# Designing a helical minibinder against Rnk

A binder to Rnk, the regulator of nucleoside diphosphate kinase from Gammaproteobacteria, faces a chemically mixed site. Prolines and other nonpolar residues lie among loops rich in small, polar and acidic ones. Covering the nonpolar groups releases ordered water, but any polar group buried along with them needs a new hydrogen-bonding partner.

The target sequence is: MKAPKIIISEIDLERLERLLESLPANAFPGRAALEAELDRADIVPAAQMPANVVTMNSEVKFRVSSSNDTFCLRLVYPKDATGEGTISILAPVGSALLGLSQGDQIEWPGPGGTMVKVCIEEIVYQPERSGDFHR

The starting design, an 86-residue minibinder, is: SKPLTYEDLYEIALIQYNLNNKLAKKQMEERLARIQKEAEEGGGEETEEEVEAKKREAVEAYELFMDHFQWELEYLEKLIEEERAQ

Structure prediction before any mutation:
């Protein structure tokens, strides 16, 4: 069984496609996977985005599965990656975050190919839920 | 808007690495201080080995958090090197 299609807003899709067109072919390791997800995604108007889905500019609270530690990162376009507590869509984990839901797990790569599971505990801020469609 | 180069992407990744390192290191140091304080206030319920294990976990979590930002920098460094060699 294939993973469910992600849901992405028309605005995020348009901006992501423009970003990808502006990048060198191998600009980031997650490029092929991101493009594949975008090609099969369910596309909706921003106003119809489910509130529990990671979108561009969402602030996400993570929990490391082996402990009670949490941290927050905001998923951003590269031009906005100059703020504290941001992760670029081009970063390895960043490209895997888009479209995930609260409760989903991601693998956080470590040295020597070690992977640790990190859970999306909360989407602290989602532009679409807050009506911030211009960002 | 002009296309981004690998050097542009590296600069962005480096800024992000440095800012997130500052944040993660501060959080690790606060966790280490909390572990020490709780051990002192807990009246000896934890062994020295249990306290040190908690401290090691805090350091490892910090290192894990930073590893993917490090991988991004290394990935881009390789691409820049390959481009310059052509």
């Amino acid at each position: 069984m294939k993973a469910p299609k992600i849901i992405i807003s028309e605005i995020d899709l348009e901006r992501l496609e423009r970003l990808l067109e502006s990048l060198p072919a191998n600009a980031f390791p997650g490029r092929a996977a991101l493009e594949a997800e975008l090609d099969r995604a369910d596309i909706v108007p921003a106003a119809q985005m489910p509130a529990n889905v990671v979108t561009m500019n969402s602030e996400v609270k993570f929990r490391v599965s082996s402990s009670n530690d949490t941290f927050c990162l905001r998923l951003v376009y590269p031009k906005d990656a100059t703020g504290e507590g941001t992760i670029s869509i081009l970063a390895p984990v960043g490209s895997a975050l888009l479209g995930l839901s609260q409760g989903d797990q991601i693998e956080w790569p470590g040295p020597g190919g070690t992977m640790v599971k990190v859970c999306i505990e909360e989407i602290v801020y989602q532009p679409e839920r807050s009506g911030d469609f211009h960002r | 808007s002009k296309p981004l180069t690998y050097e542009d992407l590296y600069e962005i990744a480096l800024i992000q690495y440095n800012l997130n390192n500052k944040l993660a290191k501060k959080q690790m140091e606060e966790r280490l201080a909390r572990i020490q304080k709780e051990a002192e206030e807990g009246g000896g319920e934890e062994t020295e080995e249990e306290v040190e294990a908690k401290k090691r976990e805090a350091v490892e979590a910090y290192e894990l958090f930073m590893d993917h930002f490090q991988w991004e920098l290394e990935y881009l460094e390789k691409l820049i090197e390959e481009e310059r060699a052509q």

All structures and outcomes described here are computed, and none has been confirmed by experiment. Each candidate is made from the current lead and compared with it. The first lead is the starting design, which has no reliably predicted placement on Rnk. Substitutions always refer to the binder.

## 1. Candidate E72Q, Y75M

The pair E72Q and Y75M, in the second helix, ranks worse and is dropped. One substitution removes a negative charge, and the other trades an aromatic ring for a flexible chain. Neither design has a dependable pose, so contacts cannot explain the decline.

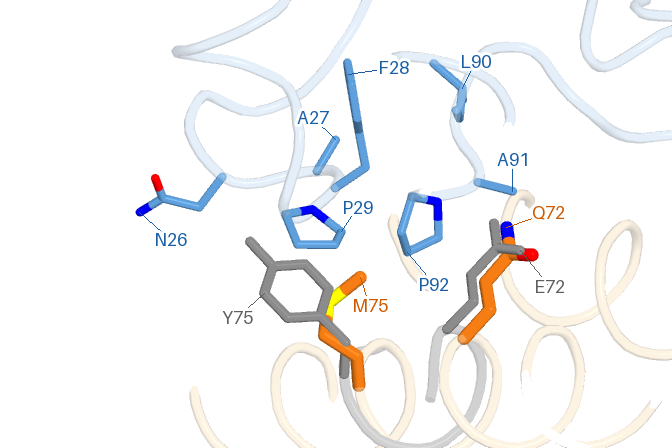
Y75M and E72Q are shown near target Asn26 to Pro29 and Leu90 to Pro92, with old side chains in gray, new ones in orange and target residues in blue. Only one of the repeated predictions is pictured each time, with dashes for its possible hydrogen bonds; the text follows the consensus of the predictions, so the two can differ.

## 2. Candidate Q16W, F69N

Together, Q16W and F69N are expected to hurt. The first helix gains a bulky aromatic group while the second loses one to a small amide. Placement remains uncertain, neither substitution can be singled out, and the starting design stays.

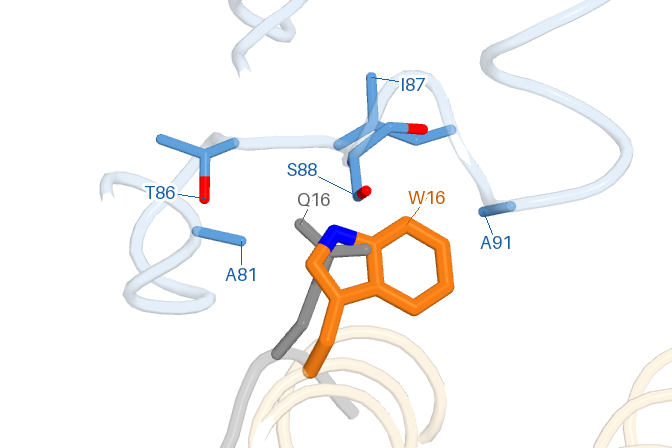
Q16W is shown with target Ala81, Thr86, Ile87, Ser88 and Ala91.

## 3. Candidate K22Y

K22Y also ranks worse and is set aside. It replaces a positive charge on the first helix with a phenol ring, but no trustworthy pose emerges to suggest why this matters.

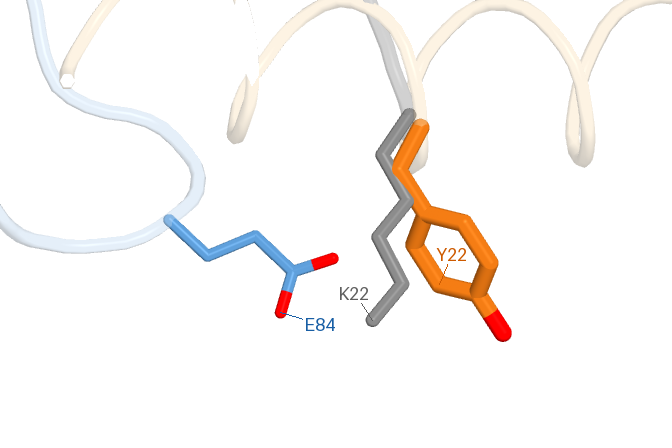
K22Y is shown with target Glu84.

## 4. Candidate L9Q

Making the first helix more polar through L9Q is expected to hurt, so leucine stays. Glutamine is less suited to nonpolar packing, although the uncertain placement ties this to no particular contact.

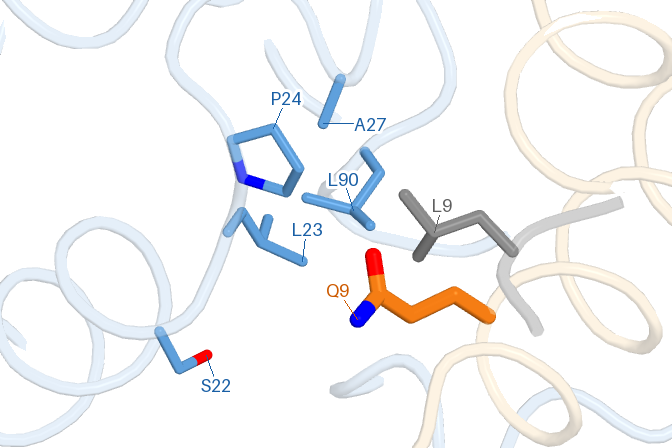
L9Q is shown with target Ser22, Leu23, Pro24, Ala27 and Leu90.

## 5. Candidate Q16F

Q16F ranks worse and is rejected. With no second substitution present, the decline belongs to position 16. Phenylalanine adds bulk and lacks glutamine's hydrogen-bonding amide, but without a settled pose it is unclear which property counts.

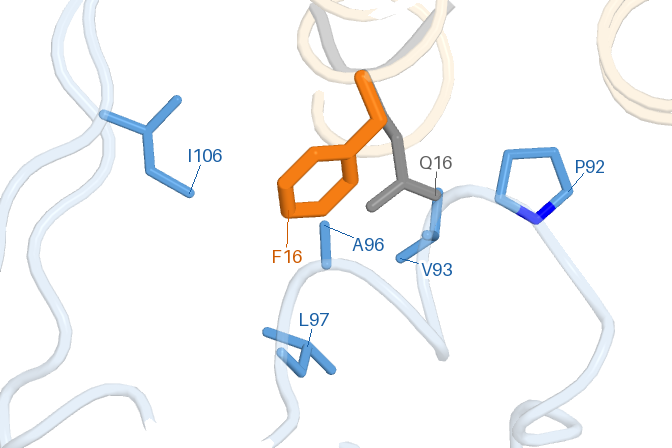
Q16F is shown with target Pro92, Val93, Ala96, Leu97 and Ile106, the old binder being laid onto the new pose.

## 6. Candidate L9K

With L9K, the design ranks worse, and the lead is unchanged. Again no reliable interface forms. Both a neutral polar residue and a charged one have now fared poorly here, suggesting that position 9 prefers a nonpolar side chain.

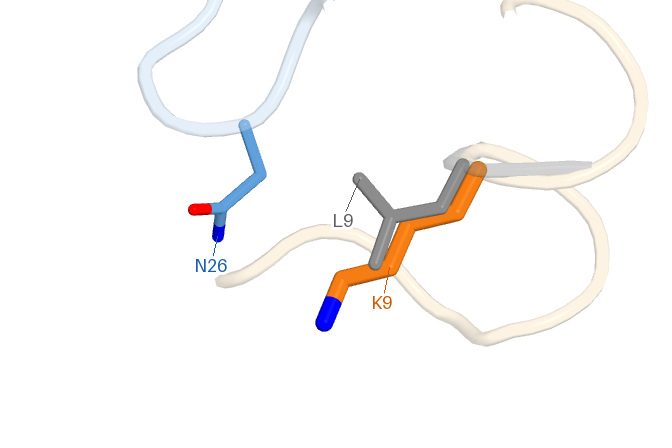
L9K is shown with target Asn26, the old binder being laid onto the new pose.

## 7. Candidate H68L

H68L, in the second helix, ranks far better and becomes the current lead. The histidine version had no dependable placement, whereas this one docks with Leu68 against the target's Phe62, Val93 and Trp108. All three are hydrophobic. Leucine probably suits them because it can be buried without stranding polar atoms, while histidine's ring nitrogens need partners.

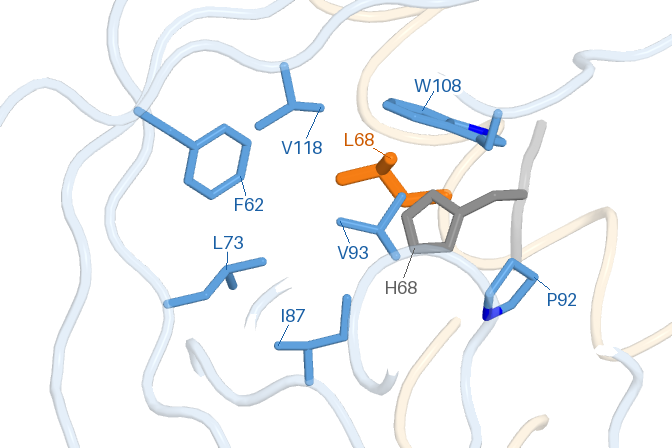
H68L is shown with target Phe62, Leu73, Ile87, Pro92, Val93, Trp108 and Val118.

## 8. Candidate L4P

L4P, in the loop before the first helix, leaves the ranking about level and is not adopted. Leu4 rests against target Leu23 and forms a backbone hydrogen bond with target Ser22. Proline, which has no backbone NH, keeps the packing but loses the bond, while binder Ala61 gains contact with target Asp69. The lost bond therefore seems dispensable.

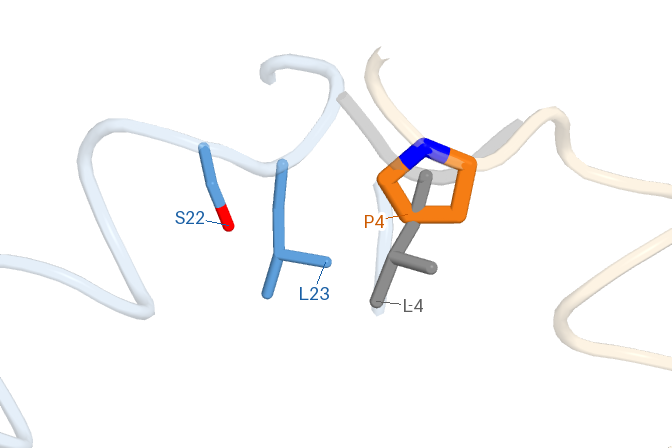
L4P is shown with target Ser22 and Leu23.

## 9. Candidate R31Q

R31Q is expected to make little difference, and arginine is retained. On the first helix, Arg31 lies against target Asp69 and forms a salt bridge with it, whereas glutamine only grazes that residue. The ion pair may add little because water competes well for both charges.

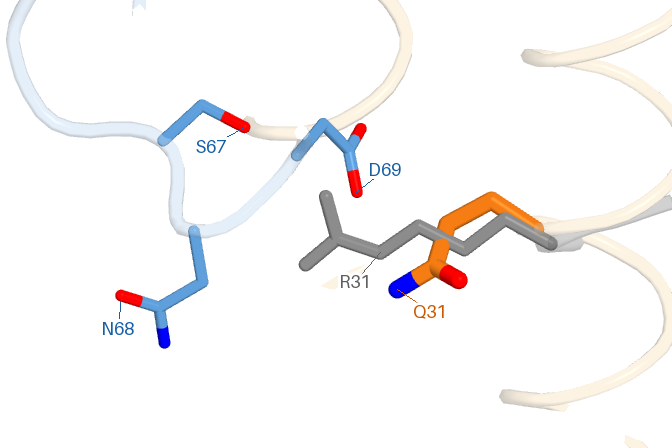
R31Q is shown with target Ser67, Asn68 and Asp69.

## 10. Candidate Y62V

Shrinking a second-helix residue through Y62V ranks about the same, so the lead stands. Tyrosine and valine both merely brush target Phe71, and binder Ala61 again picks up target Asp69. The ring apparently has little interface contact to lose.

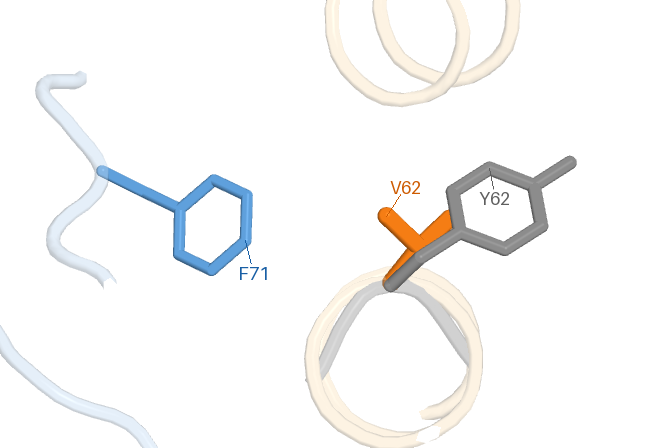
Y62V is shown with target Phe71.

## 11. Candidate F65N, E72L

Combining F65N with E72L in the second helix is expected to hurt greatly, and the pair is discarded. In the lead, Phe65 covers the target's Phe62, Val64, Phe71 and Leu73, while Glu72 lies against target Ala91. The candidate no longer docks reliably. A small polar amide on so hydrophobic a patch is a plausible cause, but E72L may share responsibility.

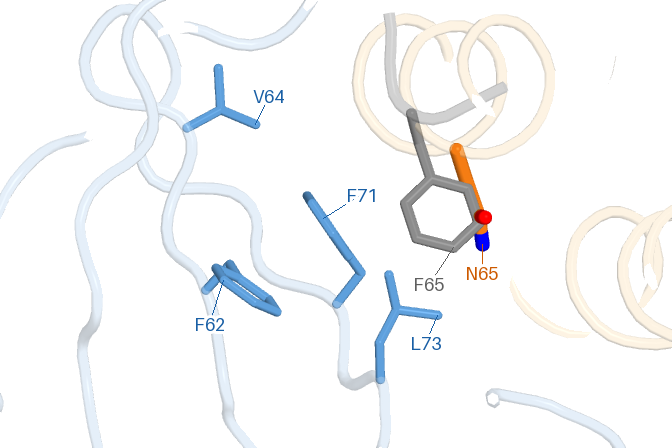
F65N is shown with target Phe62, Val64, Phe71 and Leu73.

## 12. Candidate F65L, Y75W

F65L with Y75W ranks far better, and both pass into the new lead. Leu65 stays nonpolar but keeps only target Phe71 from phenylalanine's broader patch. Trp75, like the tyrosine before it, hydrogen-bonds to the backbone of target Asn26 and packs against target Phe28 and Pro29, though it no longer packs on Asn26 itself.

Contacts also shift elsewhere. Binder Leu68 and Glu72 gain target Pro92, and binder Gln16 gains packing on target Ala81. Binder Leu68 leaves target Val93, binder Asp67 leaves target Pro111, and the bond from binder Leu4 to target Ser22 disappears. A smaller residue at 65 and a broader ring at 75 may let the second helix seat more favorably, but neither substitution is tested alone.

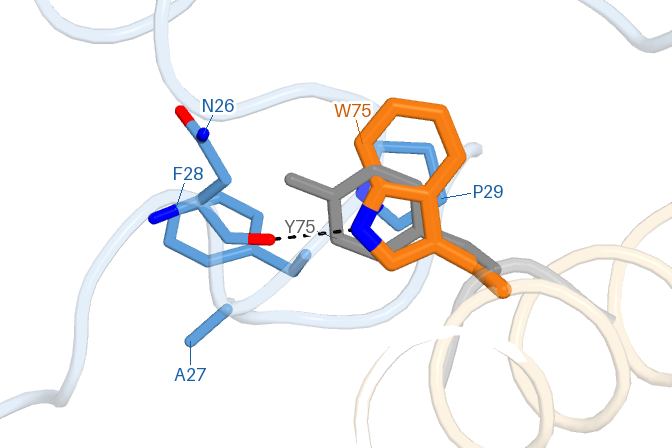
Y75W is shown with target Asn26, Ala27, Phe28 and Pro29.

## 13. Candidate F69Y, W71F

The aromatic exchanges F69Y and W71F, both in the second helix, rank far worse and are not kept. Tyr69 preserves phenylalanine's contact with target Ile87. Trp71 spans the target's Pro29, Pro92, Pro109, Gly110 and Pro111, but the smaller phenylalanine misses Pro92 and Pro109. Proline rings pack well against aromatic faces, so reduced coverage is a likely cost. Burying the new hydroxyl at position 69 could also contribute.

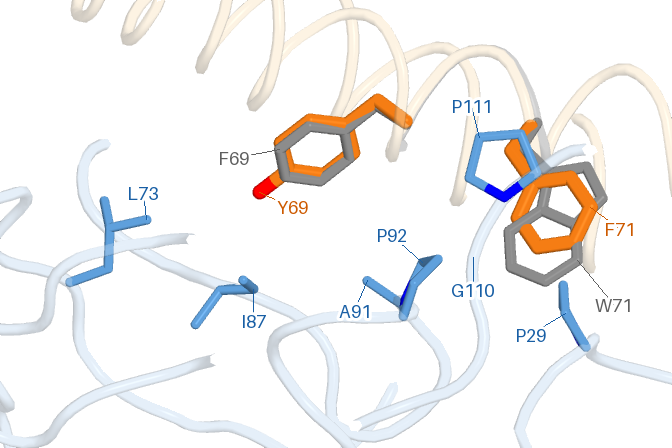
W71F and F69Y are shown with target Pro29, Leu73, Ile87, Ala91, Pro92, Gly110 and Pro111.

## 14. Candidate I15H, L19N

I15H and L19N, a turn apart on the first helix, are together expected to hurt, and the lead stays. His15 keeps isoleucine's packing on target Thr82 and adds a hydrogen bond to its backbone. Asn19, however, only skims the target's Thr82, Gly83 and Glu84, which leucine covers.

Nearby, binder Gln16 loses hydrogen bonds to the backbones of target Ala81 and Thr86 and to the Thr86 side chain. New contacts of binder Ala24 with target Phe71, and binder Glu72 with target Ala91, do not compensate. The original nonpolar pair may hold Gln16 in position.

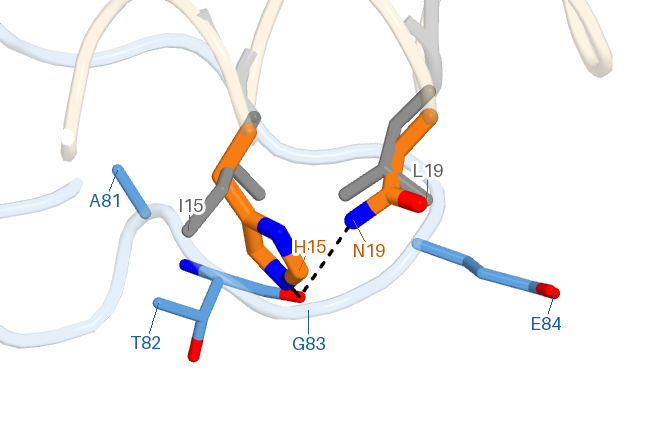
L19N and I15H are shown with target Ala81, Thr82, Gly83 and Glu84.

## 15. Candidate L9M, E57D

L9M with E57D has essentially no effect on the ranking and is not carried forward. Met9 keeps leucine's contact with target Leu23 and exchanges target Pro24 for Ala27 and Leu90. On the second helix, Glu57 only grazes target Ser67 and Asn68, while aspartate hydrogen-bonds to the Asn68 backbone. Binder Leu4 regains its bond to target Ser22, and binder Tyr6 reaches target Ala27.

These added contacts bring no net gain. The apparent tolerance of methionine, unlike glutamine or lysine earlier, fits a nonpolar preference at position 9.

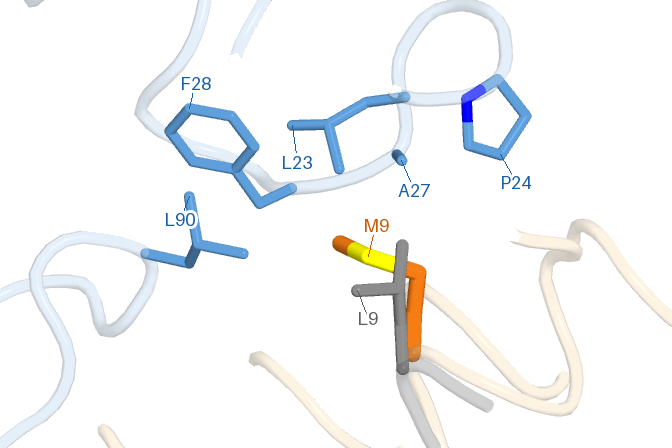
L9M is shown with target Leu23, Pro24, Ala27, Phe28 and Leu90.

## 16. Candidate K22H

K22H is expected neither to help nor to hurt, so lysine remains. Neither side chain makes lasting contact with Rnk from this first-helix position. That fits the neutral result, although it leaves the earlier decline with tyrosine unexplained.

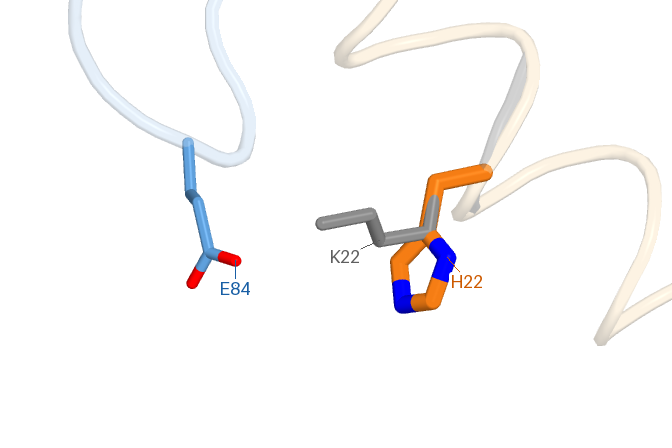
K22H is shown with target Glu84.

## 17. Candidate F69M

F69M ranks about level with the lead and is not adopted. Methionine gives up phenylalanine's packing on target Ile87, and binder Gln27 stops packing against target Phe71. Neither contact appears essential. This points toward W71F as the costlier substitution in candidate 13, without clearing the tyrosine hydroxyl.

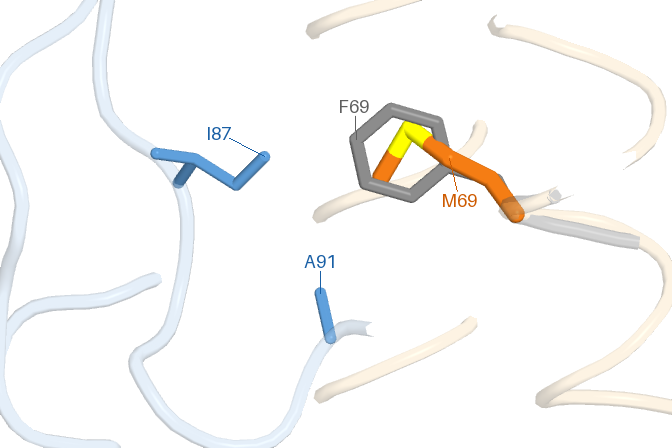
F69M is shown with target Ile87 and Ala91.

## The final design and what Rnk favors

The best design overall is candidate 12, which carries F65L, H68L and Y75W. It ranks far better than the start, and its interface is predicted with confidence.

Its sequence is: SKPLTYEDLYEIALIQYNLNNKLAKKQMEERLARIQKEAEEGGGEETEEEVEAKKREAVEAYELLMDLFQWELEWLEKLIEEERAQ

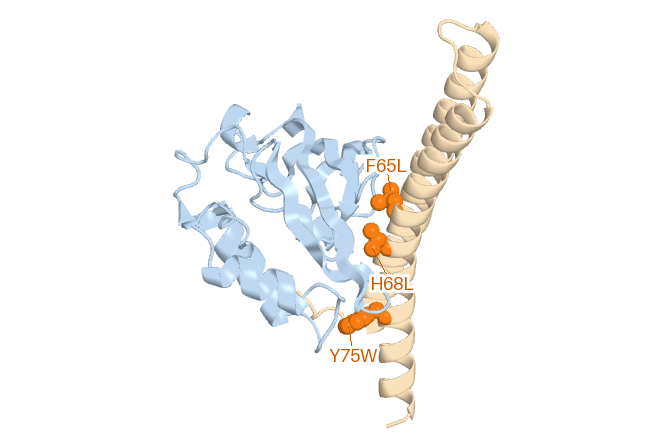
The final complex is shown with the target in pale blue, the binder in pale orange and side chains that differ from the start as orange spheres.

The predictions favor a largely nonpolar face on the binder's second helix. The clearest single preference is leucine over histidine at position 68, which finally sits against target Pro92. Tryptophan at 71 covers the target's cluster of prolines. Leucine at 65, against target Phe71, and tryptophan at 75, against target Phe28 and Pro29, are favored as a pair.

On the first helix, the predictions favor a nonpolar residue at 9, beside target Leu23, and the Ile15 and Leu19 pair along the target loop from Thr82 to Glu84. Between them, Gln16 supplies hydrogen bonds to target Ala81, Thr86 and Ser88. Binder positions 4, 31, 57, 62 and 69 tolerate at least one replacement, as does 22, where histidine is neutral but tyrosine ranks worse in the starting design.

The changes to avoid are polar residues at 9 and aromatics at 16, both judged before a reliable pose existed. On the evidence of paired substitutions, polar residues at 15, 19 or 65 and a smaller ring at 71 also look unfavorable. Overall, the predictions favor well-fitted nonpolar packing around a few well-placed polar groups over simply adding contacts.